Substitutions in a nanobody against a DUF2288 domain-containing protein

The target is a DUF2288 domain-containing protein from Pseudomonadota.

Target sequence: MTNPKEILRAKVNLETAQMQWREMQRYFASGAAIFVAPELDLVETAYQMSEDNAPLISQWMAAGQFGKVTDEQAQVWWDADAVLWAVVVSPWVLVQPAGDDN

Starting nanobody, numbered sequentially along the chain: QVQLVESGGGLVQAGDSLRLSCAASGRYFSLLDLGWFRQAPGKERERVASIGAFDGRTDYADSVKGRFTISRDNAKRTLYLQMNTLKPEDTAVYYCAAEDLRGDEYWGQGTQVTVSS

Predicted structure:
């Protein structure tokens, strides 16, 4: 018994990919890149954003877990040649630092 | 893609209060920087107050500090302006405005506030 929400989450999971930050500069320059903190589940975050869940988005923003990629953060990722998890929630691209290996 | 509609304007006497509302349609209201602007006849449009999406930071024009309060309700997709101790100098068309992360601007049609002495 597959419900519609599980189907949407599975689609988001299939569309999630690792990308080099240096390949994502057009998204950053246009303001379309959104930071997602490592402690959040990126697939669930993308799903809830695609549903425009305003209370939850507001909660994440207040906690500093969801927001604009800053110039400082972008520079850190550029210098490190970082690879990030990314998923599109049109017109936005959500980007998440990989967690620690531990 | 975002449409904004103001309401709550009207004719009041000096000293009265009014509450303006701005209803948004479209998606991702929580990600918008929002503000109120006003324009009196023959004058340039001026910023009255602003509220940020991500930091919640508010800012006010000096002429309204302590009298006006901007607030937002993301769940209801509504922006508010509480205007207390109104003065004839506050007479203007008040506009709701939004800016998304990409820098695109959206404006309402305006609502008239008239403060008689």
């Amino acid at each position: 018994m597959t419900n519609p929400k599980e189907i949407l989450r599975a689609k988001v999971n299939l569309e999630t990919a690792q990308m080099q930050w240096r390949e994502m500069q057009r998204y950053f320059a246009s303001g379309a890149a959104i930071f997602v903190a490592p402690e959040l589940d990126l697939v669930e975050t993308a799903y809830q954003m695609s549903e425009d869940n305003a209370p939850l988005i507001s909660q994440w923003m207040a906690a500093g877990q969801f927001g604009k990629v800053t110039d400082e953060q972008a520079q850190v990722w550029w210098d490190a040649d970082a690879v990030l998890w990314a998923v599109v929630v049109s017109p936005w691209v959500l980007v998440q630092p990989a967690g620690d290996d531990n | 893609q975002v449409q904004l509609v103001e309401s709550g304007g009207g004719l009041v006497q000096a000293g009265d209060s009014l509450r303006l509302s701005c209803a948004a349609s479209g998606r991702y209201f929580s990600l918008l920087d929002l503000g109120w602007f006003r324009q009196a006849p023959g004058k340039e449009r001026e910023r009255v107050a602003s509220i940020g999406a991500f930091d919640g930071r508010t800012d006010y024009a000096d002429s309204v500090k302590g009298r006006f309060t901007i607030s937002r309700d993301n769940a209801k997709r509504t922006l508010y302006l509480q205007m207390n101790t109104l003065k004839p100098e506050d007479t203007a068309v008040y506009y709701c405005a939004a800016e998304d992360l990409r820098g695109d601007e959206y404006w309402g049609q305006g609502t008239q506030v008239t403060v008689s002495s």

None of these binders was made or assayed, so all structures and outcomes are computed rather than measured.

For the p.Phe54Ser and p.Leu101Ser candidate, the predicted affinity holds about steady. In CDR2, Phe54 rests on target Met61 and Gly67, whereas serine only grazes Met61. In CDR3, Ser101 gives up the leucine's packing on target Ile34 and Trp92, keeps Lys68, and hydrogen-bonds to the Gly31 backbone. Framework Arg77 also gains a hydrogen bond to the backbone of target Asp52, so polar gains may offset lost packing. The starting design stays.

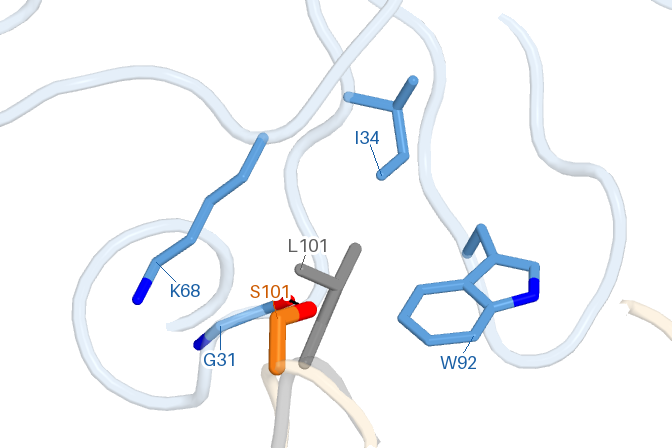
The p.Leu101Ser site, with the old side chain gray, the new one orange, and target Gly31, Ile34, Lys68 and Trp92 blue. Here and below, any dashes link polar atoms that lie close in one sampled model; the text goes by what most predictions agree on, which may be fewer bonds.

The p.Arg27Tyr and p.Tyr28Trp candidate is one to drop, with far worse predicted binding. In the starting CDR1, Arg27 hydrogen-bonds to the backbone of target Ser50, while Tyr28 lies against target Met49 and Trp92 and bonds through its backbone to Asp52. The variant cannot be placed reliably. Tryptophan may be too bulky here, or the arginine may be missed.

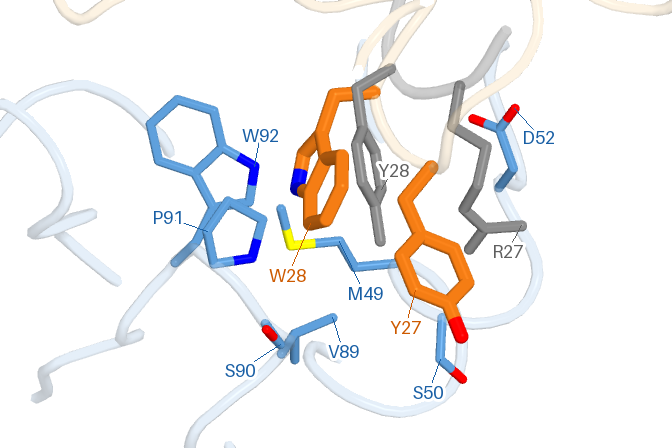
Substitutions p.Arg27Tyr and p.Tyr28Trp beside target Met49, Ser50, Asp52 and Trp92.

If the binder is edited by p.Leu31Asn and p.Phe54Leu, it is expected to bind much less strongly. CDR1 Leu31 normally meets target Trp92, and Phe54 covers target Met61 and Gly67, but no convincing complex forms now. Since the ring at 54 was dispensable in the first candidate, I suspect the polar amide at 31, which is costly to bury.

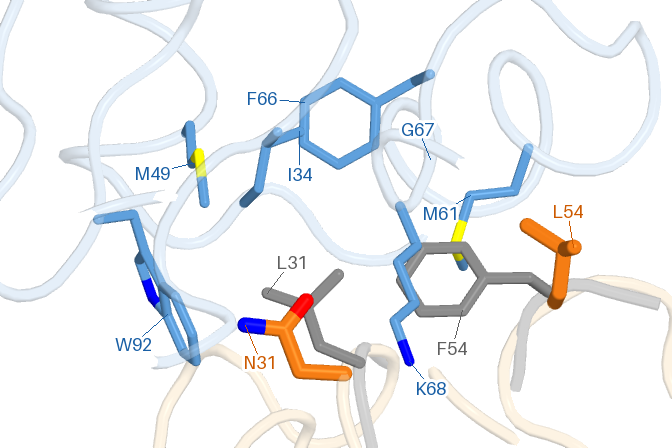
Substitutions p.Leu31Asn and p.Phe54Leu, laid onto the earlier pose, with target Met61, Gly67 and Trp92.

If p.Gly26Ser and p.Arg102Ile are made, modelled binding is far poorer. Gly26 in CDR1 only brushes target Asp52, while Arg102 in CDR3 lies against target Pro91 and Trp92. The new pose is uncertain. Isoleucine lacks arginine's reach and its flat, charged end, which suits an aromatic neighbour, although losing glycine's flexibility could also matter.

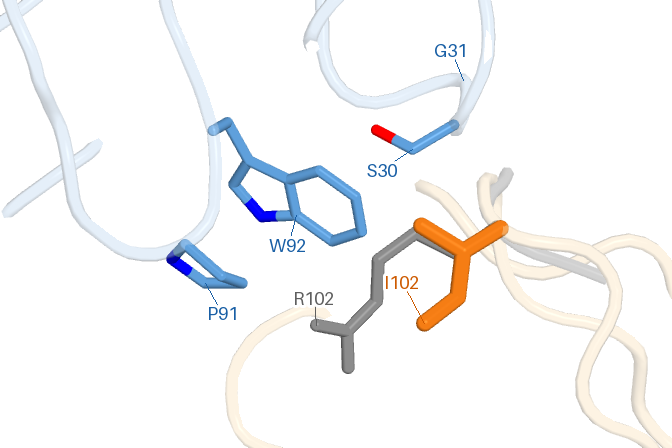
Substitution p.Arg102Ile near target Ser30, Gly31, Pro91 and Trp92.

Following p.Tyr28Thr and p.Leu31Ser, the nanobody is predicted to bind far more weakly. Both original side chains touch target Trp92, and Tyr28 also reaches target Met49. Small hydroxyl-bearing replacements probably leave this hydrophobic patch poorly covered, and no dependable pose emerges.

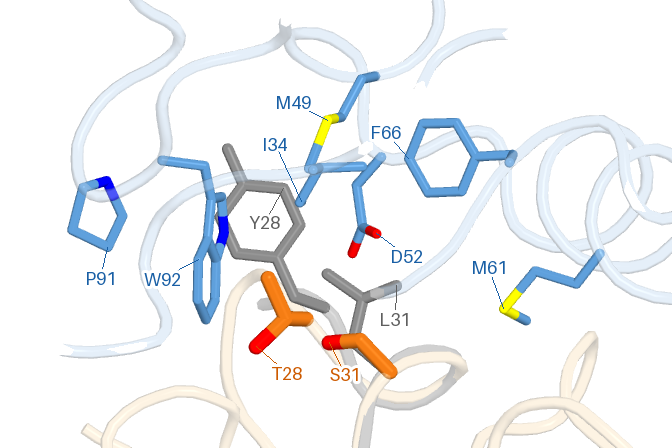
Substitutions p.Tyr28Thr and p.Leu31Ser, laid onto the earlier pose, with target Met49, Asp52 and Trp92.

For the p.Leu31Gly and p.Arg102Tyr candidate, the computed affinity declines sharply. Glycine removes a side chain from against target Trp92 and may loosen CDR1, while tyrosine replaces the arginine on target Pro91 and Trp92. Without a trustworthy pose, I cannot say whether the new ring recovers any packing.

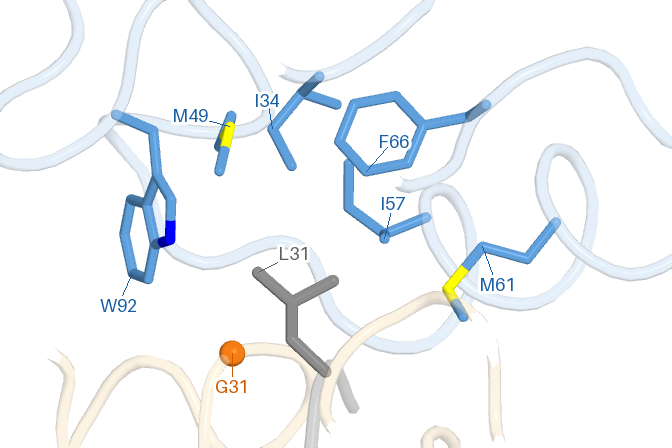
Substitution p.Leu31Gly among target Met49, Met61, Phe66 and Trp92.

The p.Arg27Val and p.Arg102Ser candidate is a discard, predicted to bind far worse. It replaces the arginines that engage the target's Ser50 backbone and its Pro91 and Trp92, and its position on the target is unresolved. Shorter reach or lost positive charge could be responsible. The starting nanobody remains the best design so far.

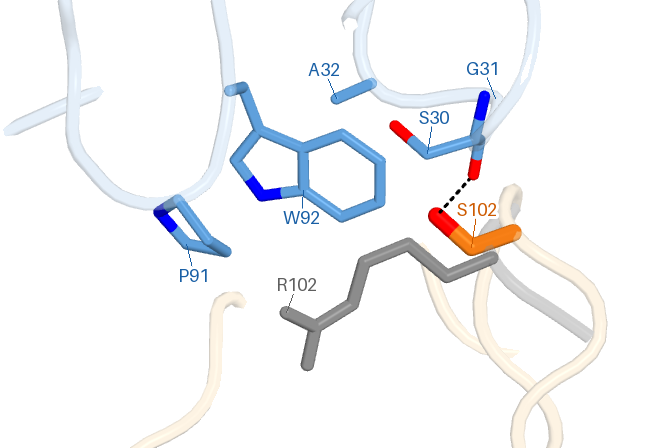
Substitution p.Arg102Ser beside target Gly31, Ala32, Pro91 and Trp92.

If the binder is edited by p.Ser30Val and p.Leu31Ile, it is predicted to bind more strongly. Binder Ser30 in CDR1 only skims a target helix, whereas valine settles against that helix's Ile57, Ser58 and Met61. Ile31 keeps the contact with target Trp92 and adds Met61. Better hydrophobic coverage is the likely reason, though the credit cannot be divided. Both substitutions are carried forward.

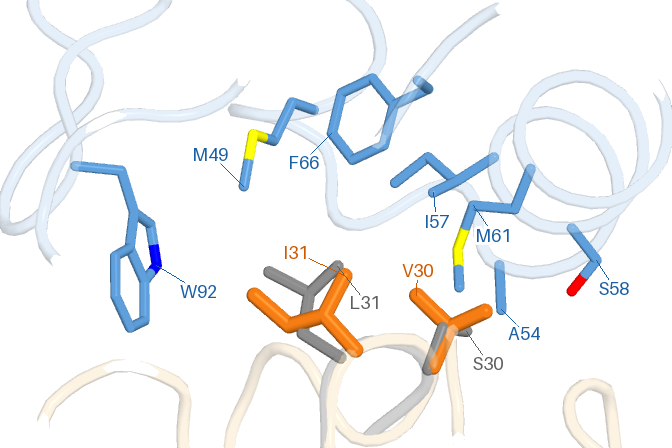
Substitutions p.Ser30Val and p.Leu31Ile with target Ile57, Ser58, Met61 and Trp92.

If p.Tyr28Ile and p.Phe54Val are made in this design, binding is expected to be much poorer. The rings lying on target Met49 and Trp92, and on Met61 and Gly67, give way to beta-branched side chains, and the model finds no settled arrangement. Hydrophobicity alone seems insufficient, and position 28 in particular may need a flat ring.

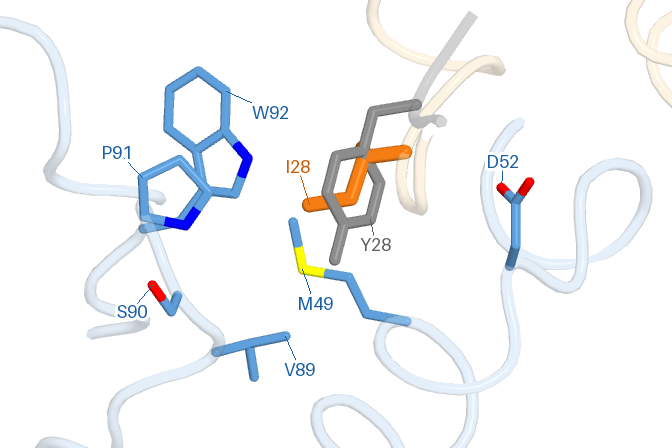
Substitution p.Tyr28Ile near target Met49, Asp52, Pro91 and Trp92.

Following p.Ile31Phe and p.Arg102Leu, predicted binding is weaker. Phe31 retains target Trp92 and trades Met61 for Met49 and Phe66. Leu102 makes no lasting contact where arginine touched target Gly31 and Trp92. Binder Tyr28 shifts its packing from target Met49 to Asp52, binder Val30 loses target Ser58, and target Ile34 passes from binder Leu101 to Phe54. The larger ring may displace its neighbours just as CDR3 loses a foothold. Neither substitution is kept.

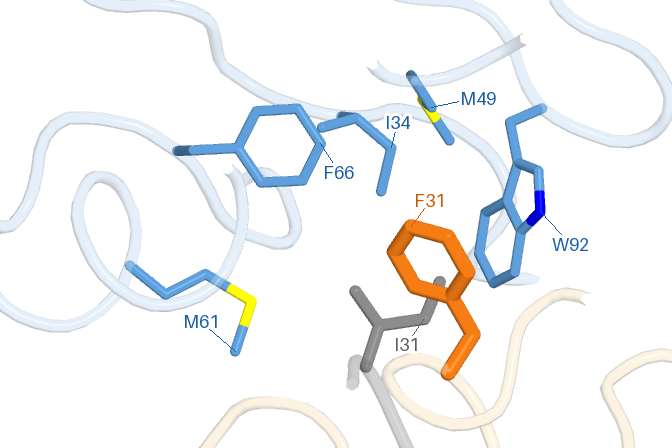
Substitution p.Ile31Phe among target Ile34, Met49, Met61, Phe66 and Trp92.

For the p.Arg27Tyr and p.Ala53Met candidate, the predicted affinity falls steeply. Tyrosine replaces the arginine bonded to the backbone of target Ser50, and methionine adds bulk in CDR2 where alanine scarcely reaches target Met61. There is no reliable complex to inspect, but another loss involving Arg27 suggests that it matters.

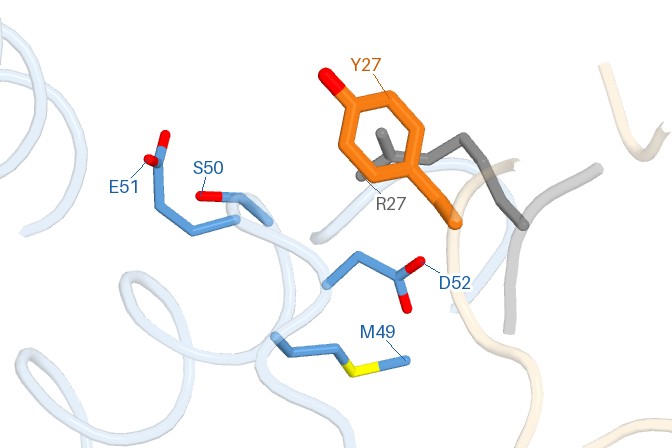
Substitution p.Arg27Tyr beside target Met49, Ser50, Glu51 and Asp52.

The p.Tyr28Phe and p.Phe54Gln candidate is a keeper, with better predicted binding. Phe28 preserves the packing on target Met49 and Trp92 and the backbone bond to Asp52, so the hydroxyl looks unnecessary. Gln54 exchanges packing on target Met61 and Gly67 for hydrogen bonds to the Met61 and Phe66 backbones, while binder Val30 trades target Met61 for Ala54. An amide satisfying exposed backbone groups is a plausible gain, though neither substitution is tested alone. This becomes the best design so far.

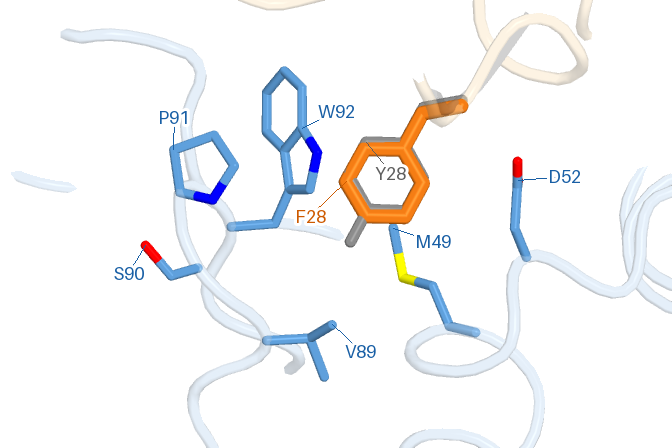
Substitution p.Tyr28Phe with target Met49, Asp52, Pro91 and Trp92.

If this binder is edited by p.Phe28Ile and p.Gln54Leu, it is expected to bind far less strongly. Isoleucine removes the ring from target Met49 and Trp92, and a leucine side chain cannot hydrogen-bond to the backbone of target Met61 or Phe66. Either loss could explain why no credible pose is found.

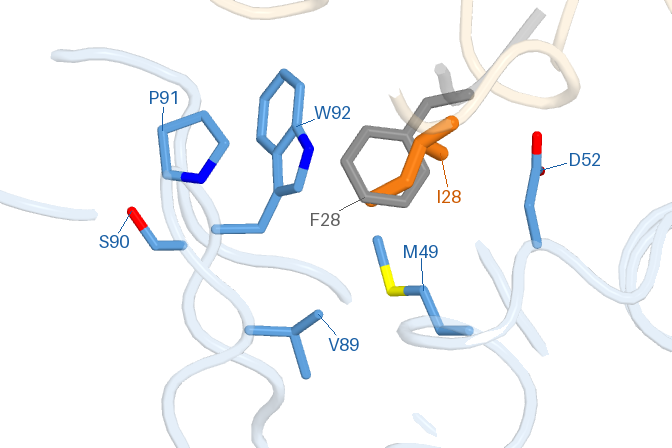
Substitution p.Phe28Ile near target Met49, Asp52, Pro91 and Trp92.

If p.Val30Leu and p.Arg102Ser are made, computed binding is much poorer. Val30 fits against target Ala54, Ile57 and Ser58, and Arg102 spans target Gly31, Pro91 and Trp92. Leucine might crowd the helix, and serine is probably too short to cover the arginine's surface, but the pose is too uncertain to tell.

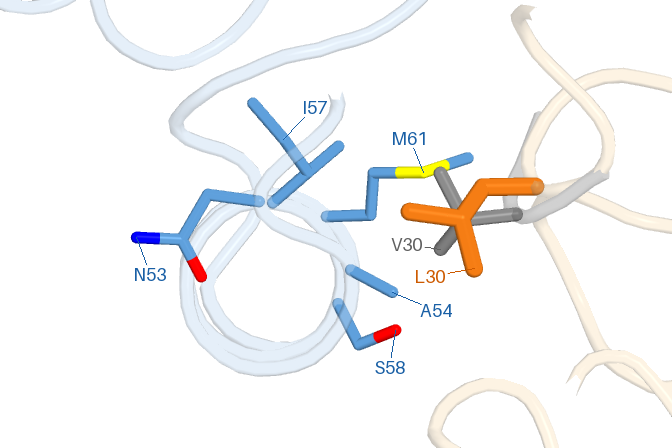
Substitution p.Val30Leu beside target Ala54, Ile57, Ser58 and Met61.

Following p.Ala53Asn and p.Arg102Ser, the nanobody is predicted to bind far more weakly. Ala53 has little contact with target Met61 to lose, whereas Arg102 lies across target Gly31, Pro91 and Trp92. No clear binding mode remains. Suspicion falls on the recurring serine, although asparagine could be unwelcome too.

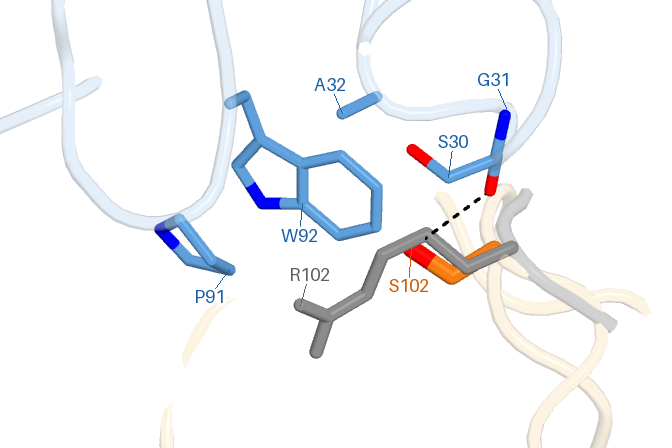
Substitution p.Arg102Ser with target Gly31, Ala32, Pro91 and Trp92.

For the p.Val30Ile and p.Arg102Ser candidate, the modelled affinity drops heavily. Isoleucine adds just one carbon to the side chain facing target Ala54, Ile57 and Ser58, yet the complex is again poorly defined. Losing the arginine beside target Trp92 is the simpler explanation, so the size tolerance at binder position 30 remains open.

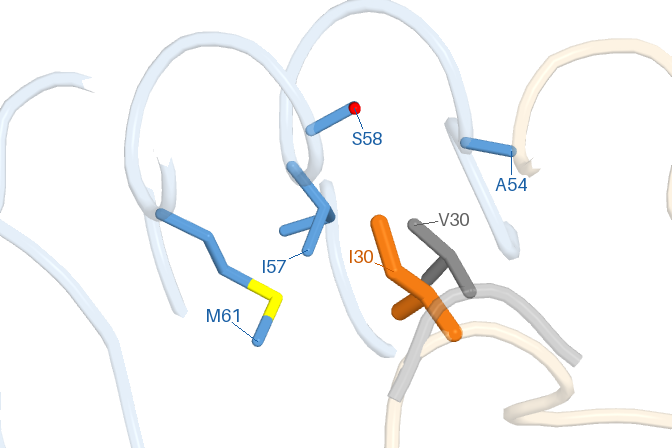
Substitution p.Val30Ile near target Ala54, Ile57, Ser58 and Met61.

The p.Ile31Leu and p.Leu101Trp candidate earns its place, with stronger predicted binding. The restored Leu31 touches target Met61 and Trp92, as isoleucine did. Trp101 keeps the leucine's contacts with target Ile34, Lys68 and Trp92 and extends to Met61 and Gly67. Binder Gln54 adds packing on target Met61 and a hydrogen bond to the Lys68 backbone, and binder Arg102 picks up target Ala32. The broad indole probably fills space that leucine left open, though position 31 may contribute. Both substitutions are kept.

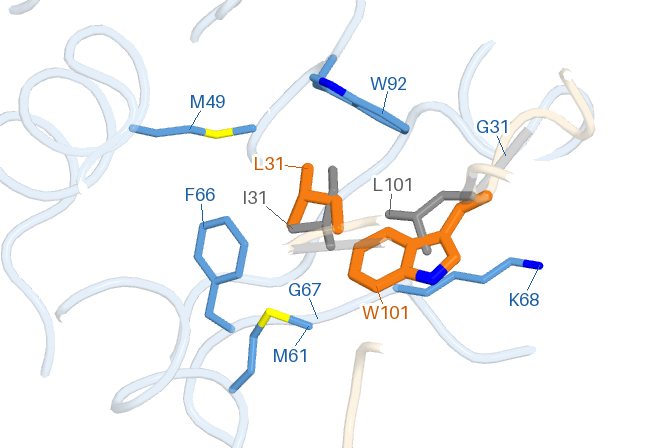
Substitutions p.Ile31Leu and p.Leu101Trp with target Met61, Gly67, Lys68 and Trp92.

This is the best design overall, with a confidently modelled interface and far better predicted binding than the start. Its net substitutions are p.Tyr28Phe, p.Ser30Val, p.Phe54Gln and p.Leu101Trp.

Final sequence: QVQLVESGGGLVQAGDSLRLSCAASGRFFVLLDLGWFRQAPGKERERVASIGAQDGRTDYADSVKGRFTISRDNAKRTLYLQMNTLKPEDTAVYYCAAEDWRGDEYWGQGTQVTVSS

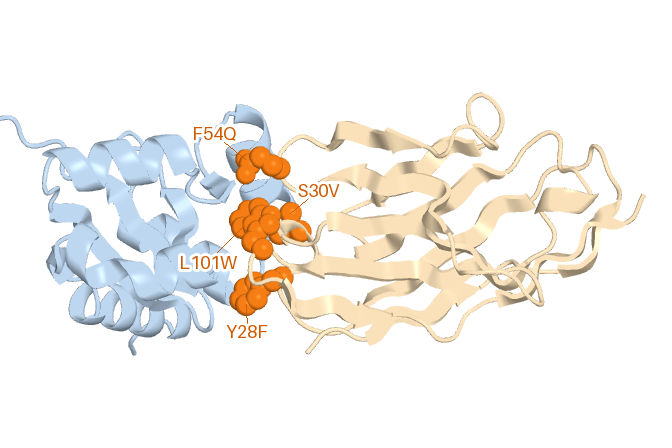
The whole final complex, with the target pale blue, the binder pale orange, and side chains that differ from the start as orange spheres.

The predictions favor a binder that surrounds target Trp92 and covers the neighbouring Met49 and Met61. In CDR1, that means a six-membered aromatic ring at 28, valine at 30 against the helix, and leucine or isoleucine at 31. In CDR3, it means a broad tryptophan at 101 and arginine at 102, with Asp100 also resting on target Trp92. Polar contacts complete the interface: binder Gln54 bonds to the target backbone at Met61, Phe66 and Lys68, and binder Arg27 to the backbone at Ser50. From the framework, Asn74 bonds to target Ser58 and Arg77 forms a salt bridge with target Asp52, though neither binder position is varied.

The predictions disfavor replacing binder Arg27 or Arg102, putting tryptophan or a beta-branched residue at 28, putting glycine, a polar residue or phenylalanine at 31, and using leucine or valine at 54. Because every candidate changes two positions at once, each of these preferences is an inference from paired substitutions.